The target is a DUF3284 domain-containing protein from Jeotgalibacillus.

Target sequence: MGALNQTMVIERPIETVFNETIQMEKSPEIMDQVISVKKLTEGPIGEGTRYEEVRDLGGRKVQSELVVTEFEENQSYAVTSEQNGVKIKFRYTFREEGQNSTFVTFDGTITTEGFARSLFKGMIVRMISKEELFHLQKLKKYIESRTEDTHDENND

Starting minibinder sequence: MSDEKLLERFEIVAQKIGSPDPDIRKEPRKAAKRLRKSLKKEKKKNKGDKKKSKEIQDMIKSIDVMMENPEIAMDVLWVIDMFRR

Backbone model:
């Protein structure tokens, strides 16, 4: 079980939700602080896919590598990033809630090496876990705004 | 003070300590001192809550670690940002 958890129902079919969630290169459209994400590996998205992510952190651009470590179509997706002795893992699971509804779980974990960084881990987890996580809410809004075209027209 | 407000202030102080931009890195020692003072006051308010007091003390220690190792401030900001909305 990860240190930070969230669940959300996204009102779209599971295939739509999964396929949108794995599009890491669209992150700048979803999150303001993400400047760019570029796929580094060739071929379809799957386990072992790598991305270069650049974020704006208080006026400084910070580059990190994202690695897909779990990929089960329409079931689960996990991405890890490691930088300077800090490792982060984001794990998503997907389950049909209804014909046009998907139940999504998010589990985030943080692993640290060395005493200085270990000092921050517990404190940061506690501080973040008391905030409302808007990660899945932003994803939900993005997916539902882009894919609403599947709504049927009014007829008798 | 709410935890969301403390995180916001901590992030600002981390930016002032670790940013390579001199316009952002204005008076990092002064900013760190002010936050430490606020945290000490908050710790006194939570004297009867051992868990909360320890969390606040760890925040205070974290400020000191970042002041001595500014590169760690950017690592902290990266982690916070990865989980932020």

All structures and binding outcomes here are computed predictions, not experimental measurements.

The first mutant, F10L, shortens the binder's Phe10, which rests against target Met123 from helix 1. Once F10L is introduced, the design is predicted to become a much weaker binder. No reliable binding pose emerges, perhaps because this design depends on the ring to cover the methionine.

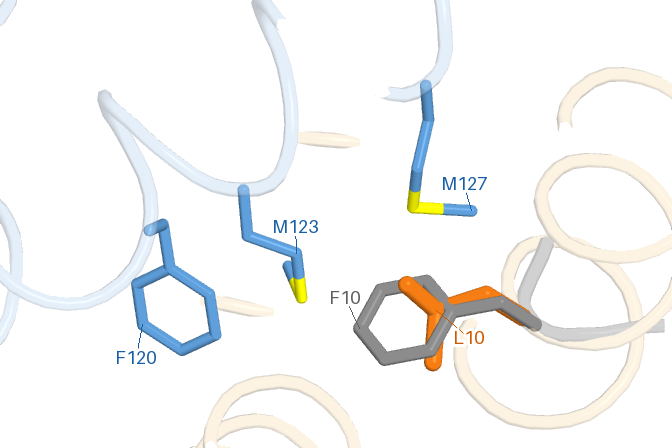
F10L overlaid on the earlier pose, with the old side chain gray, the new one orange, and target Phe120, Met123 and Met127 blue. These views use one predicted model apiece and draw its polar contacts as dashes; the discussion ignores those that don't recur across predictions.

S62T+F83M alters Ser62 in helix 3, which touches target Phe120 and Met123, and Phe83 in helix 4, which sits in a target pocket including Ile88, Phe90, Ile110 and Ile128. As a result of the pair, much of the predicted affinity is lost. The binder cannot be placed with confidence; methionine may fill the pocket poorly, though neither swap is tested alone.

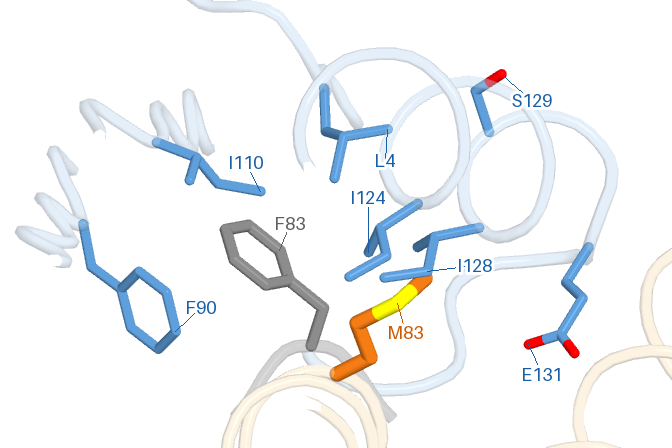
F83M overlaid on the earlier pose, among target Leu4, Phe90, Ile110 and Ile128.

V79A+I80L+M82Q changes three helix 4 residues. On the target, Val79 touches Val86, Ile88, Ile110 and Ile124, Ile80 touches Ile124, and Met82 touches Arg55, Ile88 and Phe90. For this mutant, predicted binding is higher, and it becomes the best design so far. Ala79 keeps only target Ile124, Leu80 adds target Met127 and Ile128, and Gln82 retains target Arg55 and Ile88. Redistributing hydrophobic bulk may seat the helix better, but no single swap can be credited.

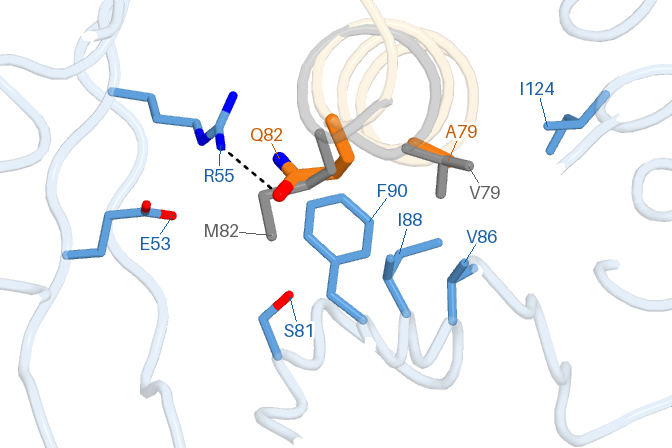
M82Q and V79A with target Arg55, Val86, Ile88, Phe90 and Ile124.

W78K replaces a helix 4 tryptophan lying against target Ser81, Glu82, Gln83, Val86 and Ile88. The prediction for W78K is a large loss of binding. The complex is left uncertain, probably because a slender, charged lysine cannot cover these strands as a broad ring does.

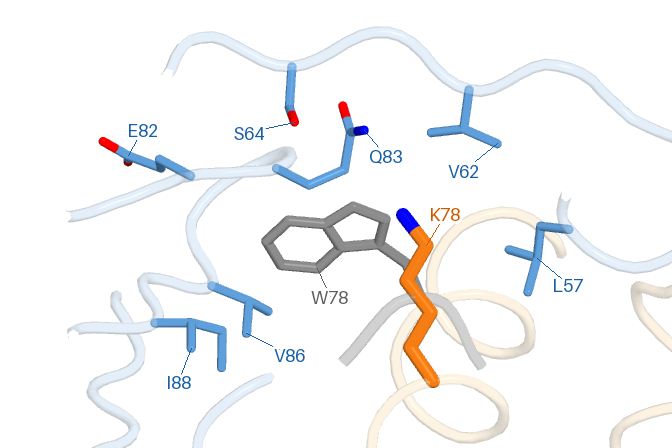
W78K overlaid on the earlier pose, near target Glu82, Gln83, Val86 and Ile88.

S62T+E71Q revisits Ser62, against target Phe120 and Met123, and neutralizes Glu71 in helix 4, which only grazes target Arg117. The pair is expected to raise affinity, and both swaps are kept. Thr62 touches target Met123, Gln71 brushes target Asn84 and Arg117, and target Phe120 trades several binder contacts for one with Asp75. These shifts do not clearly explain the gain, but tolerance of Thr62 points toward F83M in the earlier loss.

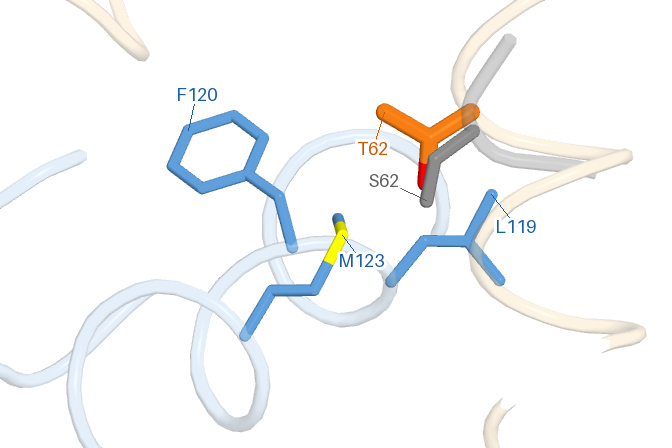
S62T beside target Leu119, Phe120 and Met123.

L7E puts an acid in helix 1, where Leu7 contacts target Met127 and Lys130. The swap strengthens modelled binding and is carried forward. Glu7 still lies against the methionine and now forms a salt bridge with the lysine, suggesting that a complementary charge suits this edge of the hydrophobic surface.

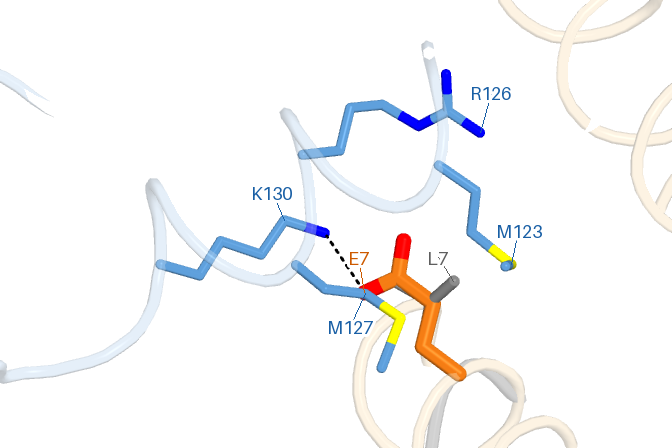
L7E with target Met123, Arg126, Met127 and Lys130.

F10L+D81N again shortens Phe10, beside target Met123, and changes Asp81 in helix 4, which touches target Leu57 and holds target Arg55 through a salt bridge and a backbone hydrogen bond. Once both swaps are introduced, the binder is predicted to bind more tightly, making this the best design so far. Leu10 keeps the methionine contact, while Asn81 exchanges the salt bridge for hydrogen bonds to target Gln33, Arg55 and the Asp56 backbone. This network may outweigh a cost of F10L, or the intervening swaps may have made leucine acceptable.

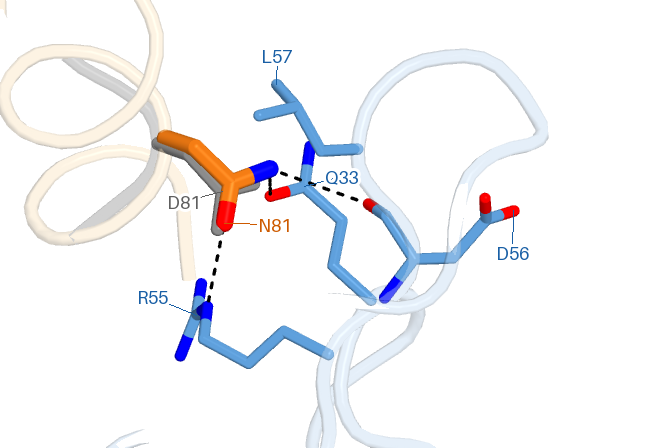
D81N with target Gln33, Arg55, Asp56 and Leu57.

E11T+D58H+W78G spans three helices. Glu11 touches target Met127, Asp58 skims target Leu119, and Trp78 supplements its strand contacts with a hydrogen bond to target Ser64. As a result of these swaps, computed affinity falls sharply. No dependable pose remains, and removal of the tryptophan is the likeliest cause given W78K, although the other swaps may contribute.

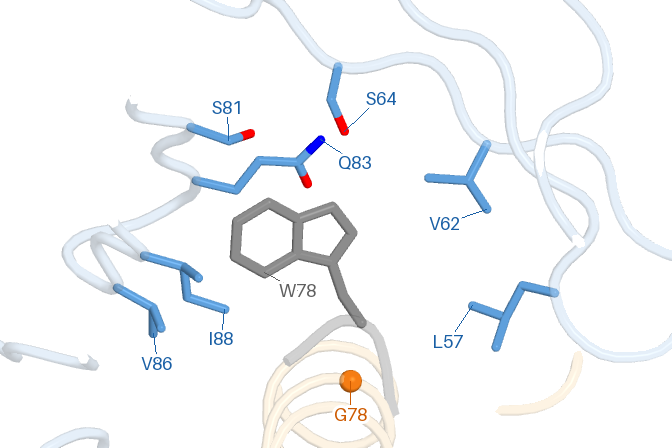
W78G overlaid on the earlier pose, near target Ser64, Ser81, Val86 and Ile88.

L10Y+D75A changes Leu10, against target Met123, and Asp75 in helix 4, which touches target Phe120, hydrogen-bonds to target Asn84 and pairs with target Arg117. For this mutant, predicted binding is far lower. Its placement is unresolved; alanine cannot make either polar link, and tyrosine may also fit poorly.

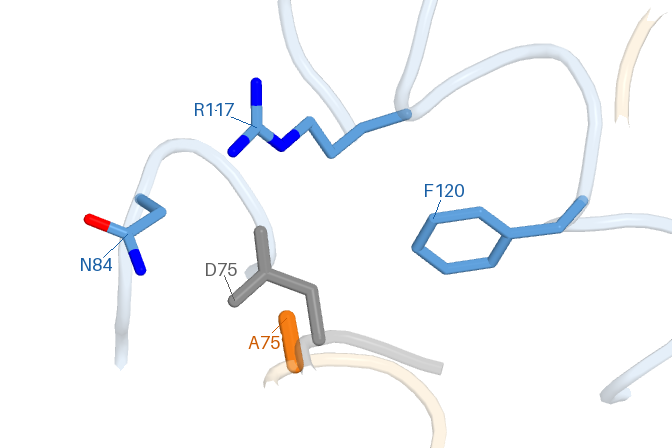
D75A overlaid on the earlier pose, with target Asn84, Arg117 and Phe120.

I72Y+F83T alters two hydrophobic residues of helix 4, Ile72 against target Ala116 and Phe120, and Phe83 in its pocket. The computed verdict on the pair is a large loss of binding. No convincing complex forms. A small, polar threonine would probably leave the pocket underfilled, though the tyrosine's effect cannot be separated.

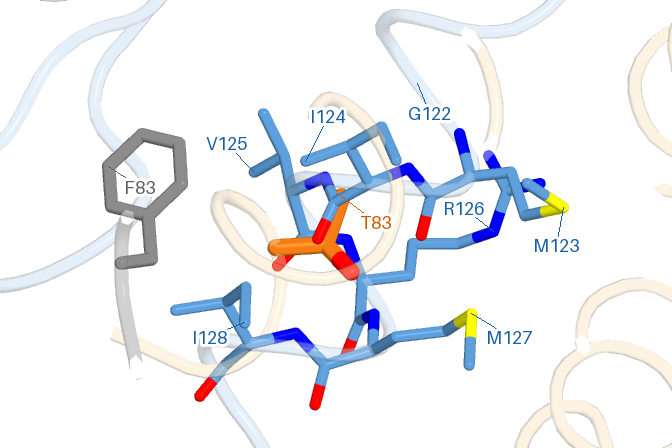
F83T overlaid on the earlier pose, near target Met123, Ile124, Met127 and Ile128.

E11I+N81L replaces Glu11, against target Met127, and Asn81, hydrogen-bonded to target Gln33, Arg55 and Asp56. These swaps are expected to lower affinity greatly. The binder has no trustworthy pose, plausibly because a leucine side chain cannot supply those hydrogen bonds, though Ile11 may share responsibility.

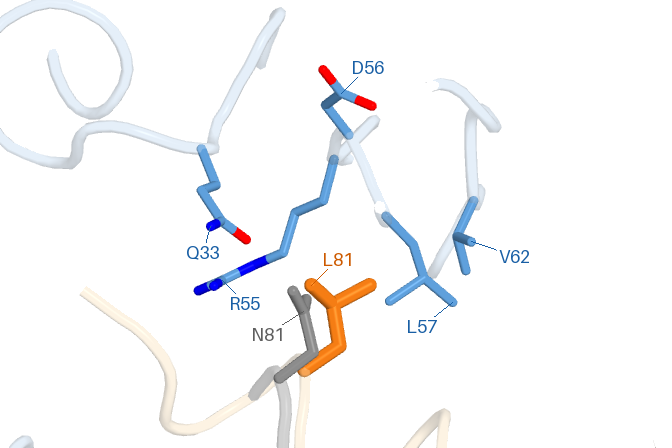
N81L with target Gln33, Arg55, Asp56 and Leu57.

E7Q+L77I changes Glu7, which now touches target Met123 and Met127 and forms salt bridges with target Arg126 and Lys130, and Leu77 in helix 4, which contacts target Leu57. The pair greatly weakens predicted binding. Gln7 keeps only target Met127, and Ile77 makes no stable contact. The missing charge fits the lesson of L7E, but lost packing at position 77 may matter too.

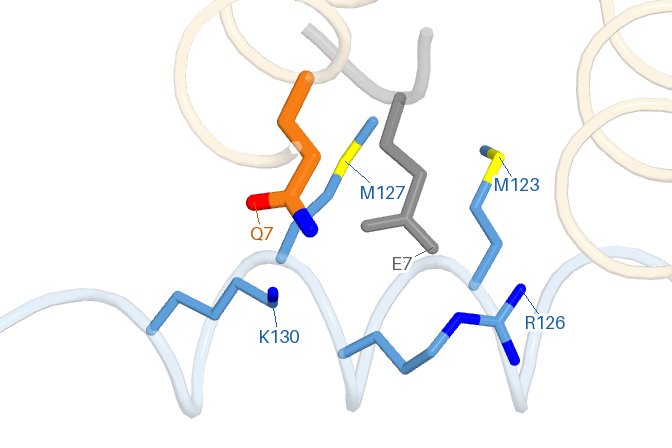
E7Q with target Met123, Arg126, Met127 and Lys130.

D58F places a ring in helix 3, where Asp58 scarcely reaches target Leu119. Once it is introduced, the design is modelled as a much weaker binder. Phe58 does settle against that leucine, while binder Glu55 loses its packing with target Arg126 and other contacts rearrange. The contacts do not explain so large a loss.

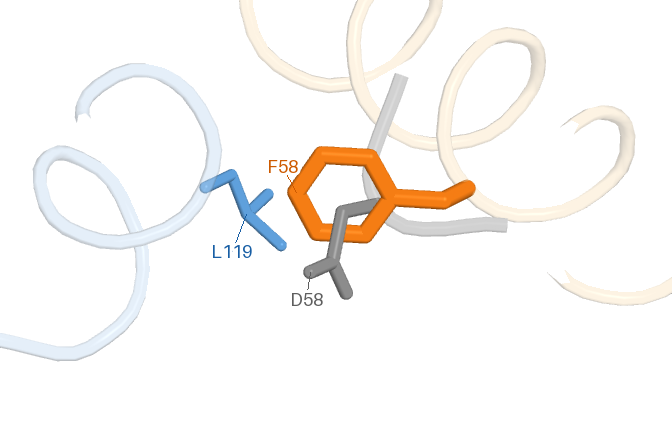
D58F beside target Leu119.

Q82F enlarges Gln82 in helix 4, which at this stage touches only target Ile88. As a result of the swap, a great deal of predicted affinity is lost. Phe82 reaches target Arg55, Ser81, Ile88 and Phe90, yet binder Glu7, Glu55 and Val65 each lose some packing. The rigid ring may shift the binder at the expense of helices 1 and 3.

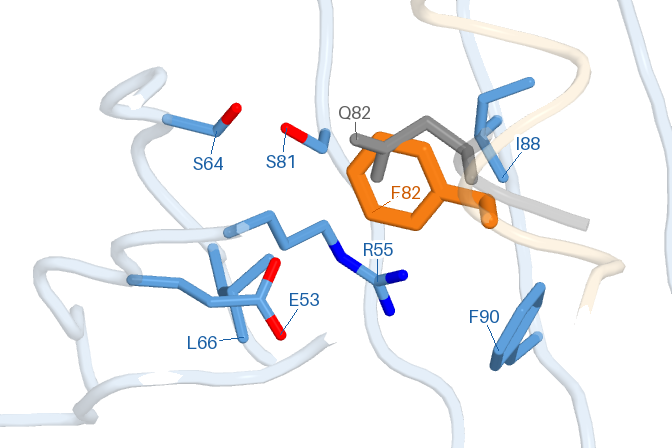
Q82F among target Arg55, Ser81, Ile88 and Phe90.

V65P+N81Y+F83W changes Val65 in helix 3, against target Leu119, along with the hydrogen-bonding Asn81 and the pocket-filling Phe83. For this combination, computed binding is far lower. No pose is well defined. Proline may disrupt the helix, tyrosine the polar network and tryptophan the pocket's fit, but their effects cannot be disentangled.

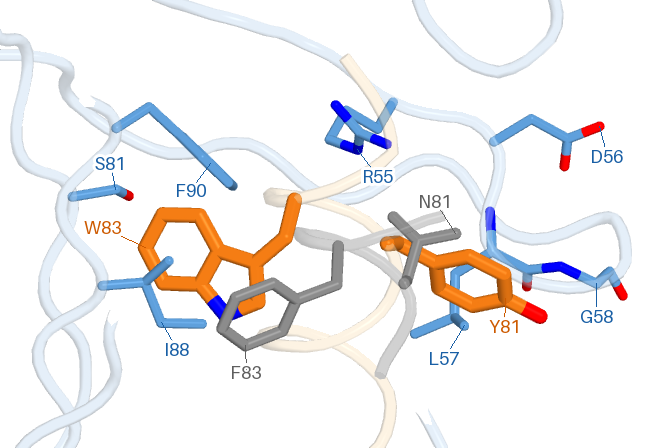
F83W and N81Y overlaid on the earlier pose, near target Arg55, Leu57, Ile88 and Phe90.

The best design overall carries L7E+F10L+S62T+E71Q+V79A+I80L+D81N+M82Q and is predicted to bind far better than the starting design, with a confidently modelled interface.

Final sequence: MSDEKLEERLEIVAQKIGSPDPDIRKEPRKAAKRLRKSLKKEKKKNKGDKKKSKEIQDMIKTIDVMMENPQIAMDVLWALNQFRR

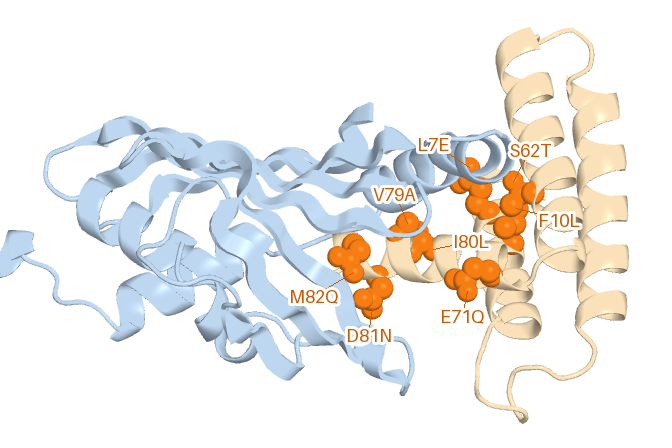
The final complex, with the target pale blue, the binder pale orange, and side chains that differ from the start as orange spheres.

The predictions favor a binder whose helix 4 carries the interface, with Trp78 spread over the target's strands and Phe83 in the hydrophobic pocket. Between them, a small Ala79 and an aliphatic Leu80 meet target Ile124. Polar partners complete this face: an acid at binder position 75 for target Asn84 and Arg117, and an amide at 81 for target Gln33, Arg55 and Asp56. From helix 1, an acid at position 7 complements target Arg126 and Lys130, while a hydrophobic residue at 10 covers target Met123, with leucine accepted only alongside other swaps.

The predictions disfavor lysine at binder position 78, and phenylalanine at 58 or 82 despite the added local contact. They also argue for retaining Asp75, Leu77, Asn81 and Phe83, although that evidence comes entirely from combined swaps.